Working out what a nanobody needs to hold the Vibrio negative regulator of transcription

The target is the negative regulator of transcription from Vibrio, possibly just one domain of it, and the binder is a nanobody. Residues are numbered sequentially along each chain.

Target: MTQEITNVDANVRRDWTKREIMNALEDVGTSVRAISIANGKAPGTYYMVWNNTYRKAQEAIANALELSPEEIWPSRYQPKKGRCDVPNS

Starting binder: QVQLVESGGGLVQTGGSLRLSCAASGRTARLHYMGWFRQAPGKEREFVSSIMSVNDETFYANSVKGRFTISRDNAKNTVYLQMNSLKAEDTAVYYCAARTRLRRDVDDPSYYDYWGQGTQVTVSS

Structure prediction before any mutation:
């Protein structure tokens, strides 16, 4: 039950910065290193997320924050170009 | 323990403006959302606006979008609600609310852990 409803509207979003993500993870008591290890990878494996689309790392990080990865990296989840100012018909 | 103290309510004519403030004090984990709900007599409490401290993302109920602007002071754990173009239907008690969880669901009051005592906003014709 986390769907955006018509009675709430968020501003257009940019990707979170590396610092924002690291700070949020620290606030909830974890880190990218810890998440990488928890997912069976070497401690530094998920650091690739900073510079590359890395779906598994993005999903694991978002899950730790109780968000979807599209909310953190909207630019990485734009499969096609609908114009922002024209809704689909 | 967090205390939220609202200020800035009052009586204003239709088309007027008010600015609400809410200061958070006390020791707690990071407050990831601070925002406002309102309740008119005989109605359910409804979401107005919220801001997330991680990236200053803002959220508005559709009924107030374009008229109200939420902001926060980075240094003071204080949020502001600039209310412009006020209408009679904006008359309500406005409650500051805050929570620590990052998940969206920003319009669900059950996710807000801390509440102020409320400040009355009255918009007269």
């Amino acid at each position: 039950m986390t769907q955006e409803i018509t009675n709430v509207d968020a501003n257009v979003r940019r990707d979170w910065t590396k610092r924002e993500i690291m700070n949020a993870l620290e606030d909830v008591g974890t880190s990218v290193r810890a998440i990488s290890i928890a997912n069976g990878k070497a401690p530094g494996t998920y650091y690739m997320v900073w510079n590359n689309t890395y779906r598994k790392a993005q999903e694991a990080i978002a899950n730790a924050l109780e968000l979807s990865p599209e909310e953190i990296w909207p630019s990485r989840y734009q499969p096609k170009k609908g114009r922002c100012d024209v809704p689909n018909s | 323990q967090v205390q939220l103290v609202e200020s800035g309510g009052g009586l204003v004519q239709t088309g007027g403006s008010l600015r609400l403030s809410c200061a958070a004090s006390g020791r707690t984990a990071r407050l990831h959302y601070m925002g406002w709900f309102r309740q008119a007599p005989g109605k359910e409490r409804e979401f107005v606006s919220s801001i997330m401290s991680v990236n200053d993302e803002t959220f508005y109920a559709n009924s107030v979008k374009g008229r109200f602007t939420i902001s926060r002071d980075n240094a003071k754990n204080t949020v502001y609600l600039q209310m412009n173009s006020l209408k009679a239907e904006d008359t309500a008690v406005y409650y500051c609310a805050a929570r620590t969880r990052l998940r969206r669901d920003v319009d669900d009051p059950s996710y807000y852990d801390y509440w102020g005592q409320g400040t009355q906003v009255t918009v007269s014709s």

Both the structures and the binding outcomes here are computed, read from predicted models of the complex and not measured at the bench.

The first variant carries H32Y, M52L and E57S. In the starting binder, H32 in CDR1 hydrogen-bonds to target D27 and rests against it. M52 in CDR2 sits on target W16, and E57, also in CDR2, makes only marginal contact with target A10. In comparison to the starting design, the binder carrying H32Y, M52L and E57S shows a predicted gain in affinity for the target, so it becomes the running best. Y32 keeps the hydrogen bond to D27, and L52 stays on W16. The new feature is S57, whose side chain hydrogen-bonds to the backbone of target R13. Nearby, binder N55 picks up a similar bond to the backbone of R14. A small polar serine plausibly suits this stretch better than a charged glutamate, though the three mutations came together.

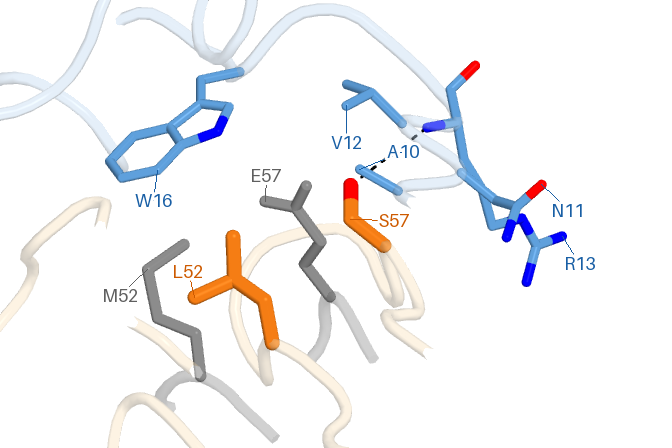
The variant with M52L and E57S, modelled in complex with the target near A10, N11, V12, R13 and W16, is seemingly a stronger binder; old side chains are gray, new ones orange and target residues blue. In every panel, a dashed line is a polar contact in that particular model; some don't hold up in repeat predictions, and the text doesn't count them.

Next come Y32L, V54K and F59R, made on that running best. Y32 is holding D27 through its hydrogen bond. V54 in CDR2 packs against target W16 and E20, while its backbone bonds to R14. F59, at the end of CDR2, lies on target I5, V8 and A10. Following Y32L, V54K and F59R, this binder is expected to bind the target much less tightly, so the running best stays. The model no longer places these residues reliably, so there are no new contacts to read. One likely problem is that F59R puts a positive charge where an aromatic ring had nonpolar neighbours.

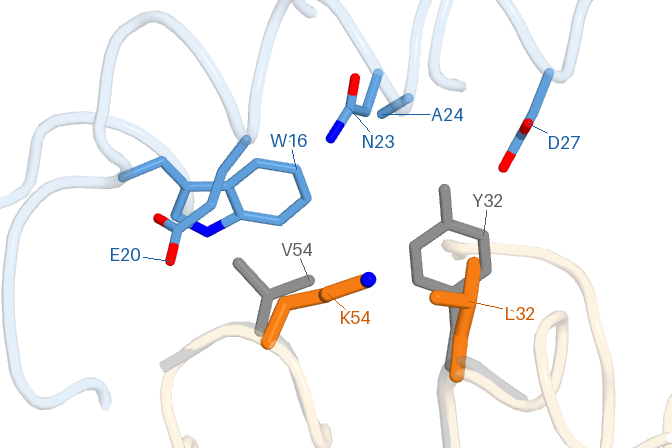
The variant with Y32L and V54K, laid onto the earlier design's pose near target W16, E20, N23, A24 and D27, is seemingly a much weaker binder.

Another variant pairs Y33G with L102V. Y33 in CDR1 only grazes target L67, whereas L102 in CDR3 packs against target W16 and L67. Y33G and L102V together make predicted binding far weaker, and the running best is unchanged. Again the model gives no dependable placement. Both replacements are smaller than what they replace, so lost nonpolar contact is a reasonable guess, but the pair can't be separated.

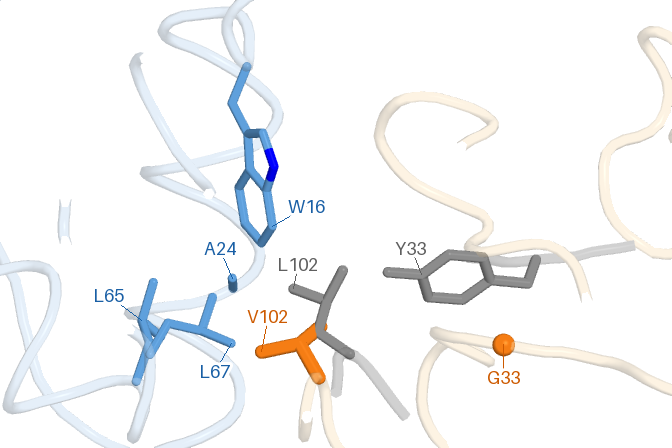
The variant with Y33G and L102V, modelled in complex with the target near W16, A24, L65 and L67, is seemingly a much weaker binder.

Then three CDR3 mutations at once: R103S, R104K and D108S. R103 packs on target E66 and forms a salt bridge with it. R104 shares a backbone-to-backbone hydrogen bond with E66, packs on L67 and S68, and forms a salt bridge with E71. D108 has no steady contact with the target. In comparison to the running best, the binder carrying R103S, R104K and D108S shows a predicted gain in affinity for the target, and it takes over as the running best. This is surprising on paper: S103 makes only slight contact with E66 and L67, and K104 keeps the backbone pairing but not the salt bridge. The contacts don't explain the gain.

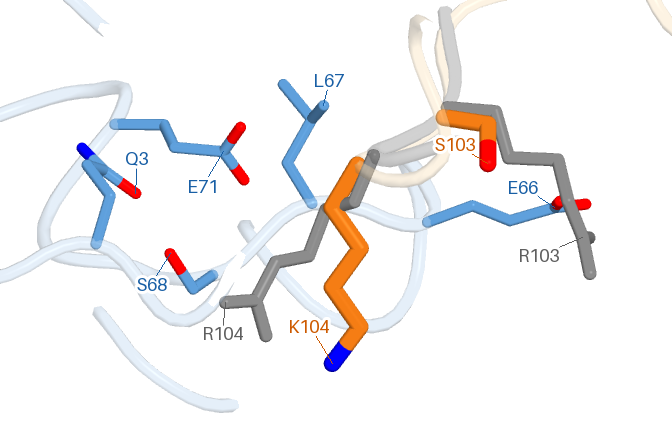
The variant with R103S and R104K, modelled in complex with the target near Q3, E66, L67, S68 and E71, is seemingly a stronger binder.

The following variant combines R30W, T58K and D107F. R30 in CDR1 forms a salt bridge with target D27. T58 in CDR2 pairs backbone to backbone with target N11, and D107 in CDR3 packs on V8. Following R30W, T58K and D107F, this binder is predicted to bind the target much less tightly, so it is dropped. None of the three new residues has a trustworthy position. Tryptophan can't replace arginine's charge opposite D27, which may be part of the loss, but nothing here isolates it.

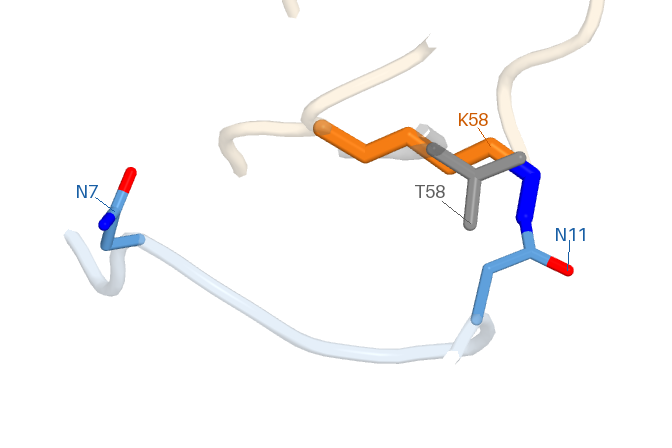
The variant with T58K, modelled in complex with the target near N7 and N11, is seemingly a much weaker binder.

T100D and Y111L change two CDR3 residues, neither of which has steady contact with the target. T100D and Y111L make predicted binding stronger, and this variant is the new running best. D100 and L111 don't touch the target steadily either, so the contacts offer no reason. An effect within the binder itself is possible, but that is speculation.

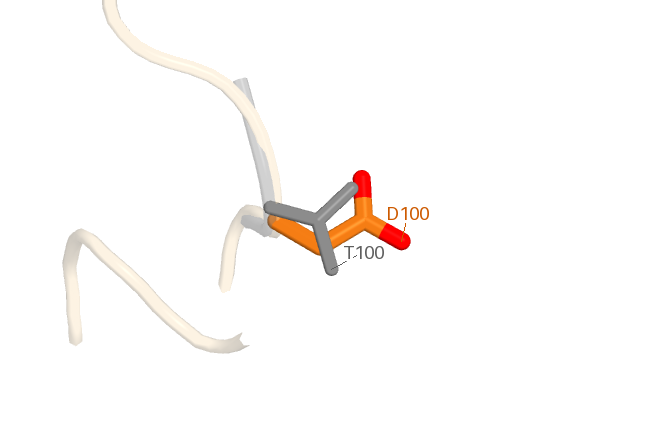
The variant with T100D, modelled in complex with the target but with no target residue close enough to be drawn, is seemingly a stronger binder.

R99S and D105R also alter CDR3 positions without steady target contact. In comparison to the running best, the binder carrying R99S and D105R shows a predicted gain in affinity for the target, and it is carried forward. S99 and R105 still make no steady contact. The one listed change is a loss: the side chain of binder N62 no longer hydrogen-bonds to the backbone of target T6. So the contacts don't account for this gain either.

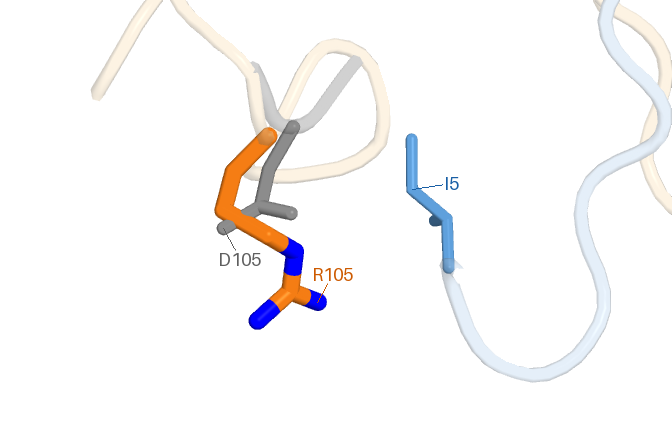
The variant with D105R, modelled in complex with the target near I5, is seemingly a stronger binder.

Now N55W and S57W, both in CDR2. The N55 side chain hydrogen-bonds to the backbone of target R14 and packs on that residue, while the S57 side chain bonds to the backbone of R13. Following N55W and S57W, this binder is expected to bind the target much less tightly, and the running best stands. The model loses a reliable arrangement. Two bulky rings in place of two small polar side chains probably fit poorly here.

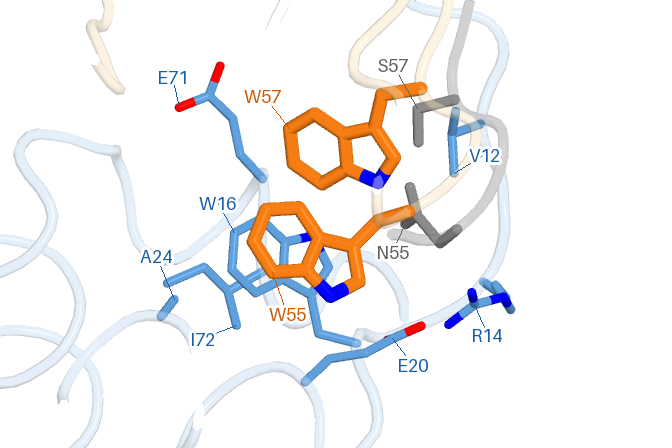
The variant with N55W and S57W, modelled in complex with the target near V12, R14, W16, E20, A24, E71 and I72, is seemingly a much weaker binder.

S57T, F59A and K104M touch three separate contacts. S57 bonds to the R13 backbone, F59 packs on V8 and A10, and K104 hydrogen-bonds to target Q3, pairs with the E66 backbone and packs on E66, L67 and S68. S57T, F59A and K104M make predicted binding weaker, so the running best is kept. T57 just brushes R13, A59 has no steady contact, and M104 keeps the backbone pairing and its packing on L67 and S68 but loses the bond to Q3. Alanine is probably too small to replace phenylalanine's contact, though the loss is shared among three mutations.

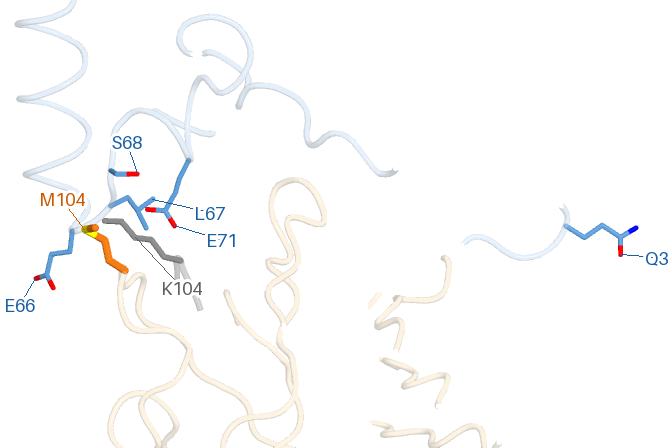
The variant with K104M, modelled in complex with the target near Q3, E66, L67, S68 and E71, is seemingly a weaker binder.

F59L and L102I are gentler swaps, nonpolar for nonpolar. F59 covers V8 and A10, while L102 packs on W16, L65 and L67. In comparison to the running best, the binder carrying F59L and L102I shows a large predicted loss of affinity for the target, and it is not kept. I102 holds all its old contacts and adds A24, yet L59 has no steady contact. That hints at the missing aromatic ring, without proving it.

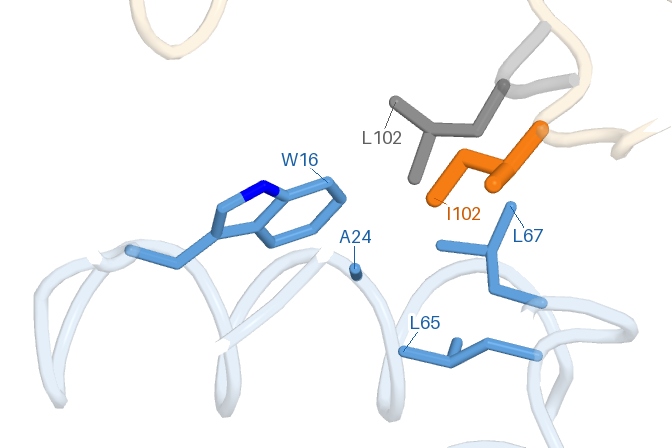
The variant with L102I, modelled in complex with the target near W16, A24, L65 and L67, is seemingly a much weaker binder.

Y32F, S57Q and P109E come next. Y32 hydrogen-bonds to D27, S57 bonds to the R13 backbone, and P109 in CDR3 has no steady target contact. Following Y32F, S57Q and P109E, this binder is predicted to bind the target much less tightly, leaving the running best in place. The pose shifts. F32 packs on D27 and V28, Q57 only skims V12 and W16, and the contacts of V54 and N55 with R14 disappear. Phenylalanine has no hydroxyl to bond with D27, a plausible contributor.

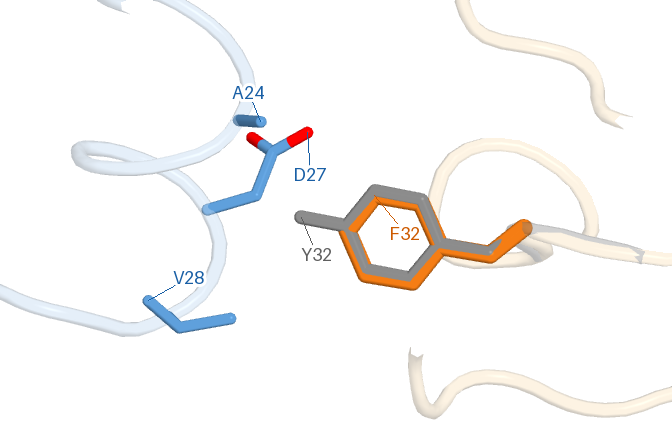
The variant with Y32F, with the old binder laid onto the new pose near target A24, D27 and V28, is seemingly a much weaker binder.

F59I, L102R and D107H alter two nonpolar contacts, F59 on V8 and A10 and L102 on W16, L65 and L67, plus D107, which packs on V8. F59I, L102R and D107H make predicted binding far weaker, and the running best remains. No placement can be trusted. A charged arginine is a likely poor match for the nonpolar surroundings of L102.

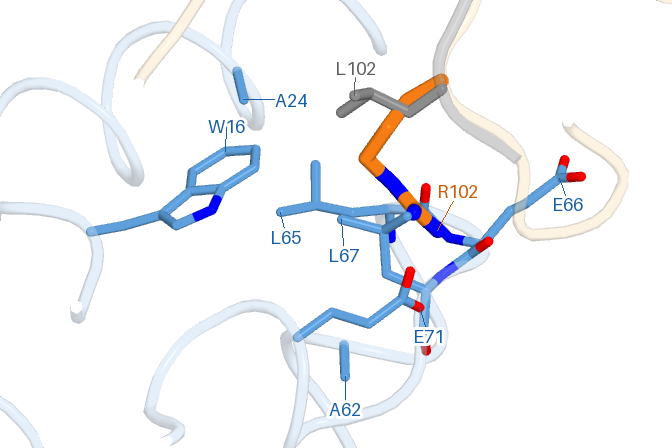
The variant with L102R, laid onto the earlier design's pose near target W16, A24, A62, L65, E66, L67 and E71, is seemingly a much weaker binder.

V54M, F59M and L102H hit three packing residues together: V54 against W16 and E20, F59 against V8 and A10, and L102 against W16, L65 and L67. In comparison to the running best, the binder carrying V54M, F59M and L102H shows a large predicted loss of affinity for the target, so it is set aside. The model can't settle the new side chains. Polar histidine is probably a poorer partner than leucine for L65 and L67, but the blame can't be divided.

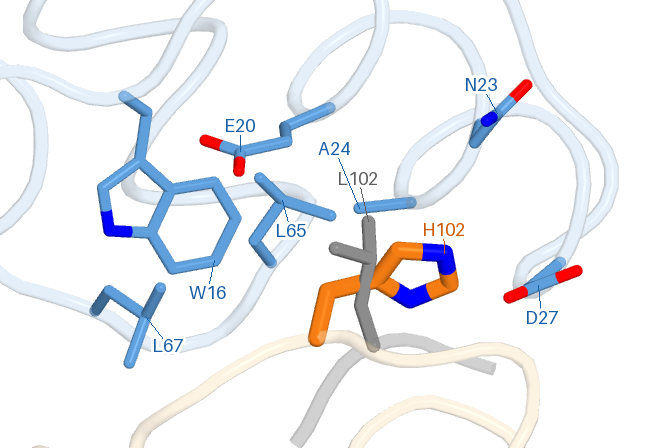
The variant with V54M and L102H, modelled in complex with the target near W16, E20, N23, A24, D27, L65 and L67, is seemingly a much weaker binder.

V54I and S57Q make a more conservative pair. V54 packs on W16 and E20 with its backbone bonded to R14, and S57 bonds to the R13 backbone. Following V54I and S57Q, this binder is expected to bind the target less tightly, so nothing is carried forward. I54 retains every contact of V54, while Q57 packs on R13 without the hydrogen bond. That makes the lost bond the more visible suspect.

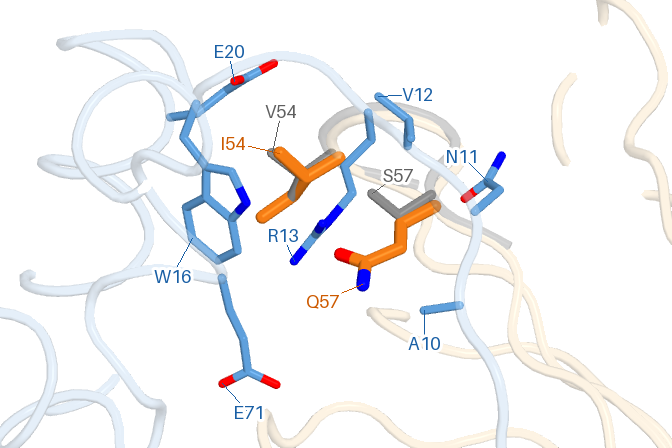
The variant with V54I and S57Q, modelled in complex with the target near A10, N11, V12, R13, W16, E20 and E71, is seemingly a weaker binder.

S57Q appears again, now with K104R. S57 makes its usual bond to the R13 backbone, and K104 holds Q3, E66, L67 and S68. S57Q and K104R make predicted binding weaker, and the running best is retained. Q57 again packs on R13 without the bond. R104 keeps the E66 pairing and gains a bond to the L67 backbone, but loses Q3. The pose also shifts, costing the T58 pairing with N11, so a positive charge at 104 is evidently not the whole story.

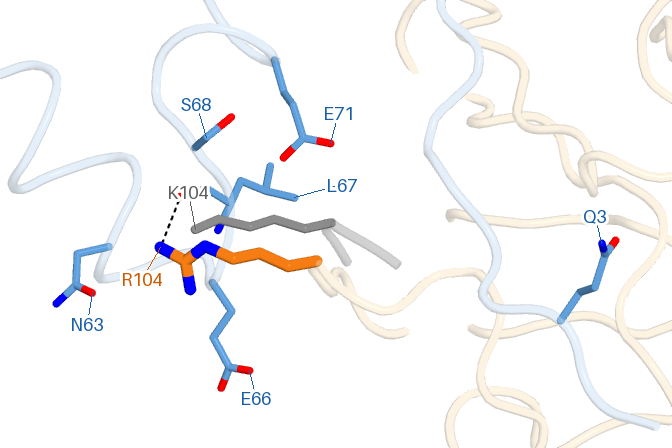
The variant with K104R, modelled in complex with the target near Q3, N63, E66, L67, S68 and E71, is seemingly a weaker binder.

N55Q, S57Y and K104F replace the N55 bond to the R14 backbone, the S57 bond to the R13 backbone and the K104 contacts with Q3, E66, L67 and S68. In comparison to the running best, the binder carrying N55Q, S57Y and K104F shows a large predicted loss of affinity for the target, and it is not adopted. The new residues have no dependable positions. Phenylalanine can't supply lysine's charge or side-chain hydrogen bond, which may contribute.

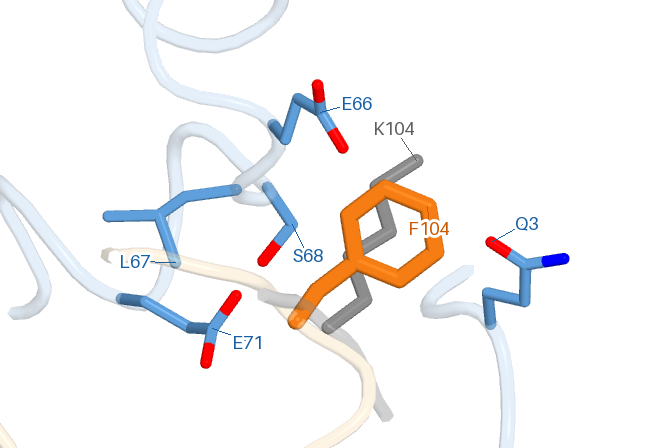
The variant with K104F, laid onto the earlier design's pose near target Q3, E66, L67, S68 and E71, is seemingly a much weaker binder.

The overall best is therefore the variant that added R99S and D105R, on top of the earlier gains at 32, 52, 57, 100, 103, 104, 108 and 111. Its predicted binding is far stronger than the starting design's.

Final binder: QVQLVESGGGLVQTGGSLRLSCAASGRTARLYYMGWFRQAPGKEREFVSSILSVNDSTFYANSVKGRFTISRDNAKNTVYLQMNSLKAEDTAVYYCAASDRLSKRVDSPSLYDYWGQGTQVTVSS

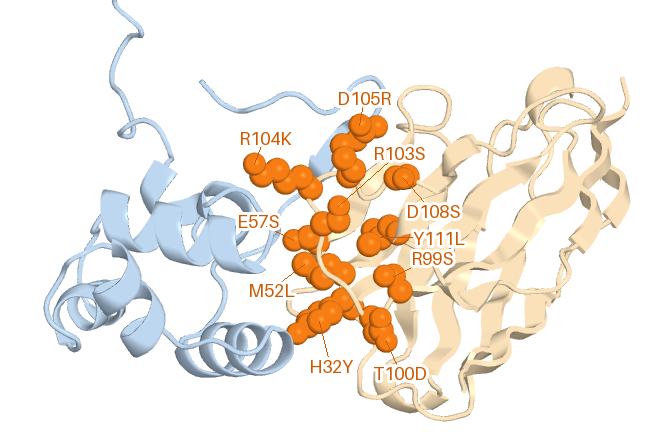
The whole final complex is shown with the target in pale blue, the binder in pale orange and the side chains that differ from the start as orange spheres.

So what does this target want? The predictions favor a nonpolar core around target W16, L65 and L67, served by binder L52, V54 and L102. Keep leucine at 102: valine, isoleucine, arginine and histidine all appear in much weaker variants, though never alone. At 59, favor phenylalanine against V8 and A10, since no arginine, alanine, leucine, isoleucine or methionine variant holds up. At 32, tyrosine's hydrogen bond to D27 looks worth keeping.

Along target R13 and R14, the predictions favor small polar side chains, serine at 57 and asparagine at 55; larger replacements do worse, and even threonine at 57 sits in a weaker variant. Lysine is favored at 104, where it reaches Q3 and E66. Avoid charge at 54, 59 and 102, and bulky rings at 55 and 57. CDR3 positions away from the target can still matter, but their contacts don't say why. Most mutations were tried in groups, so treat these as leanings, and whether any of these designs really binds is unknown.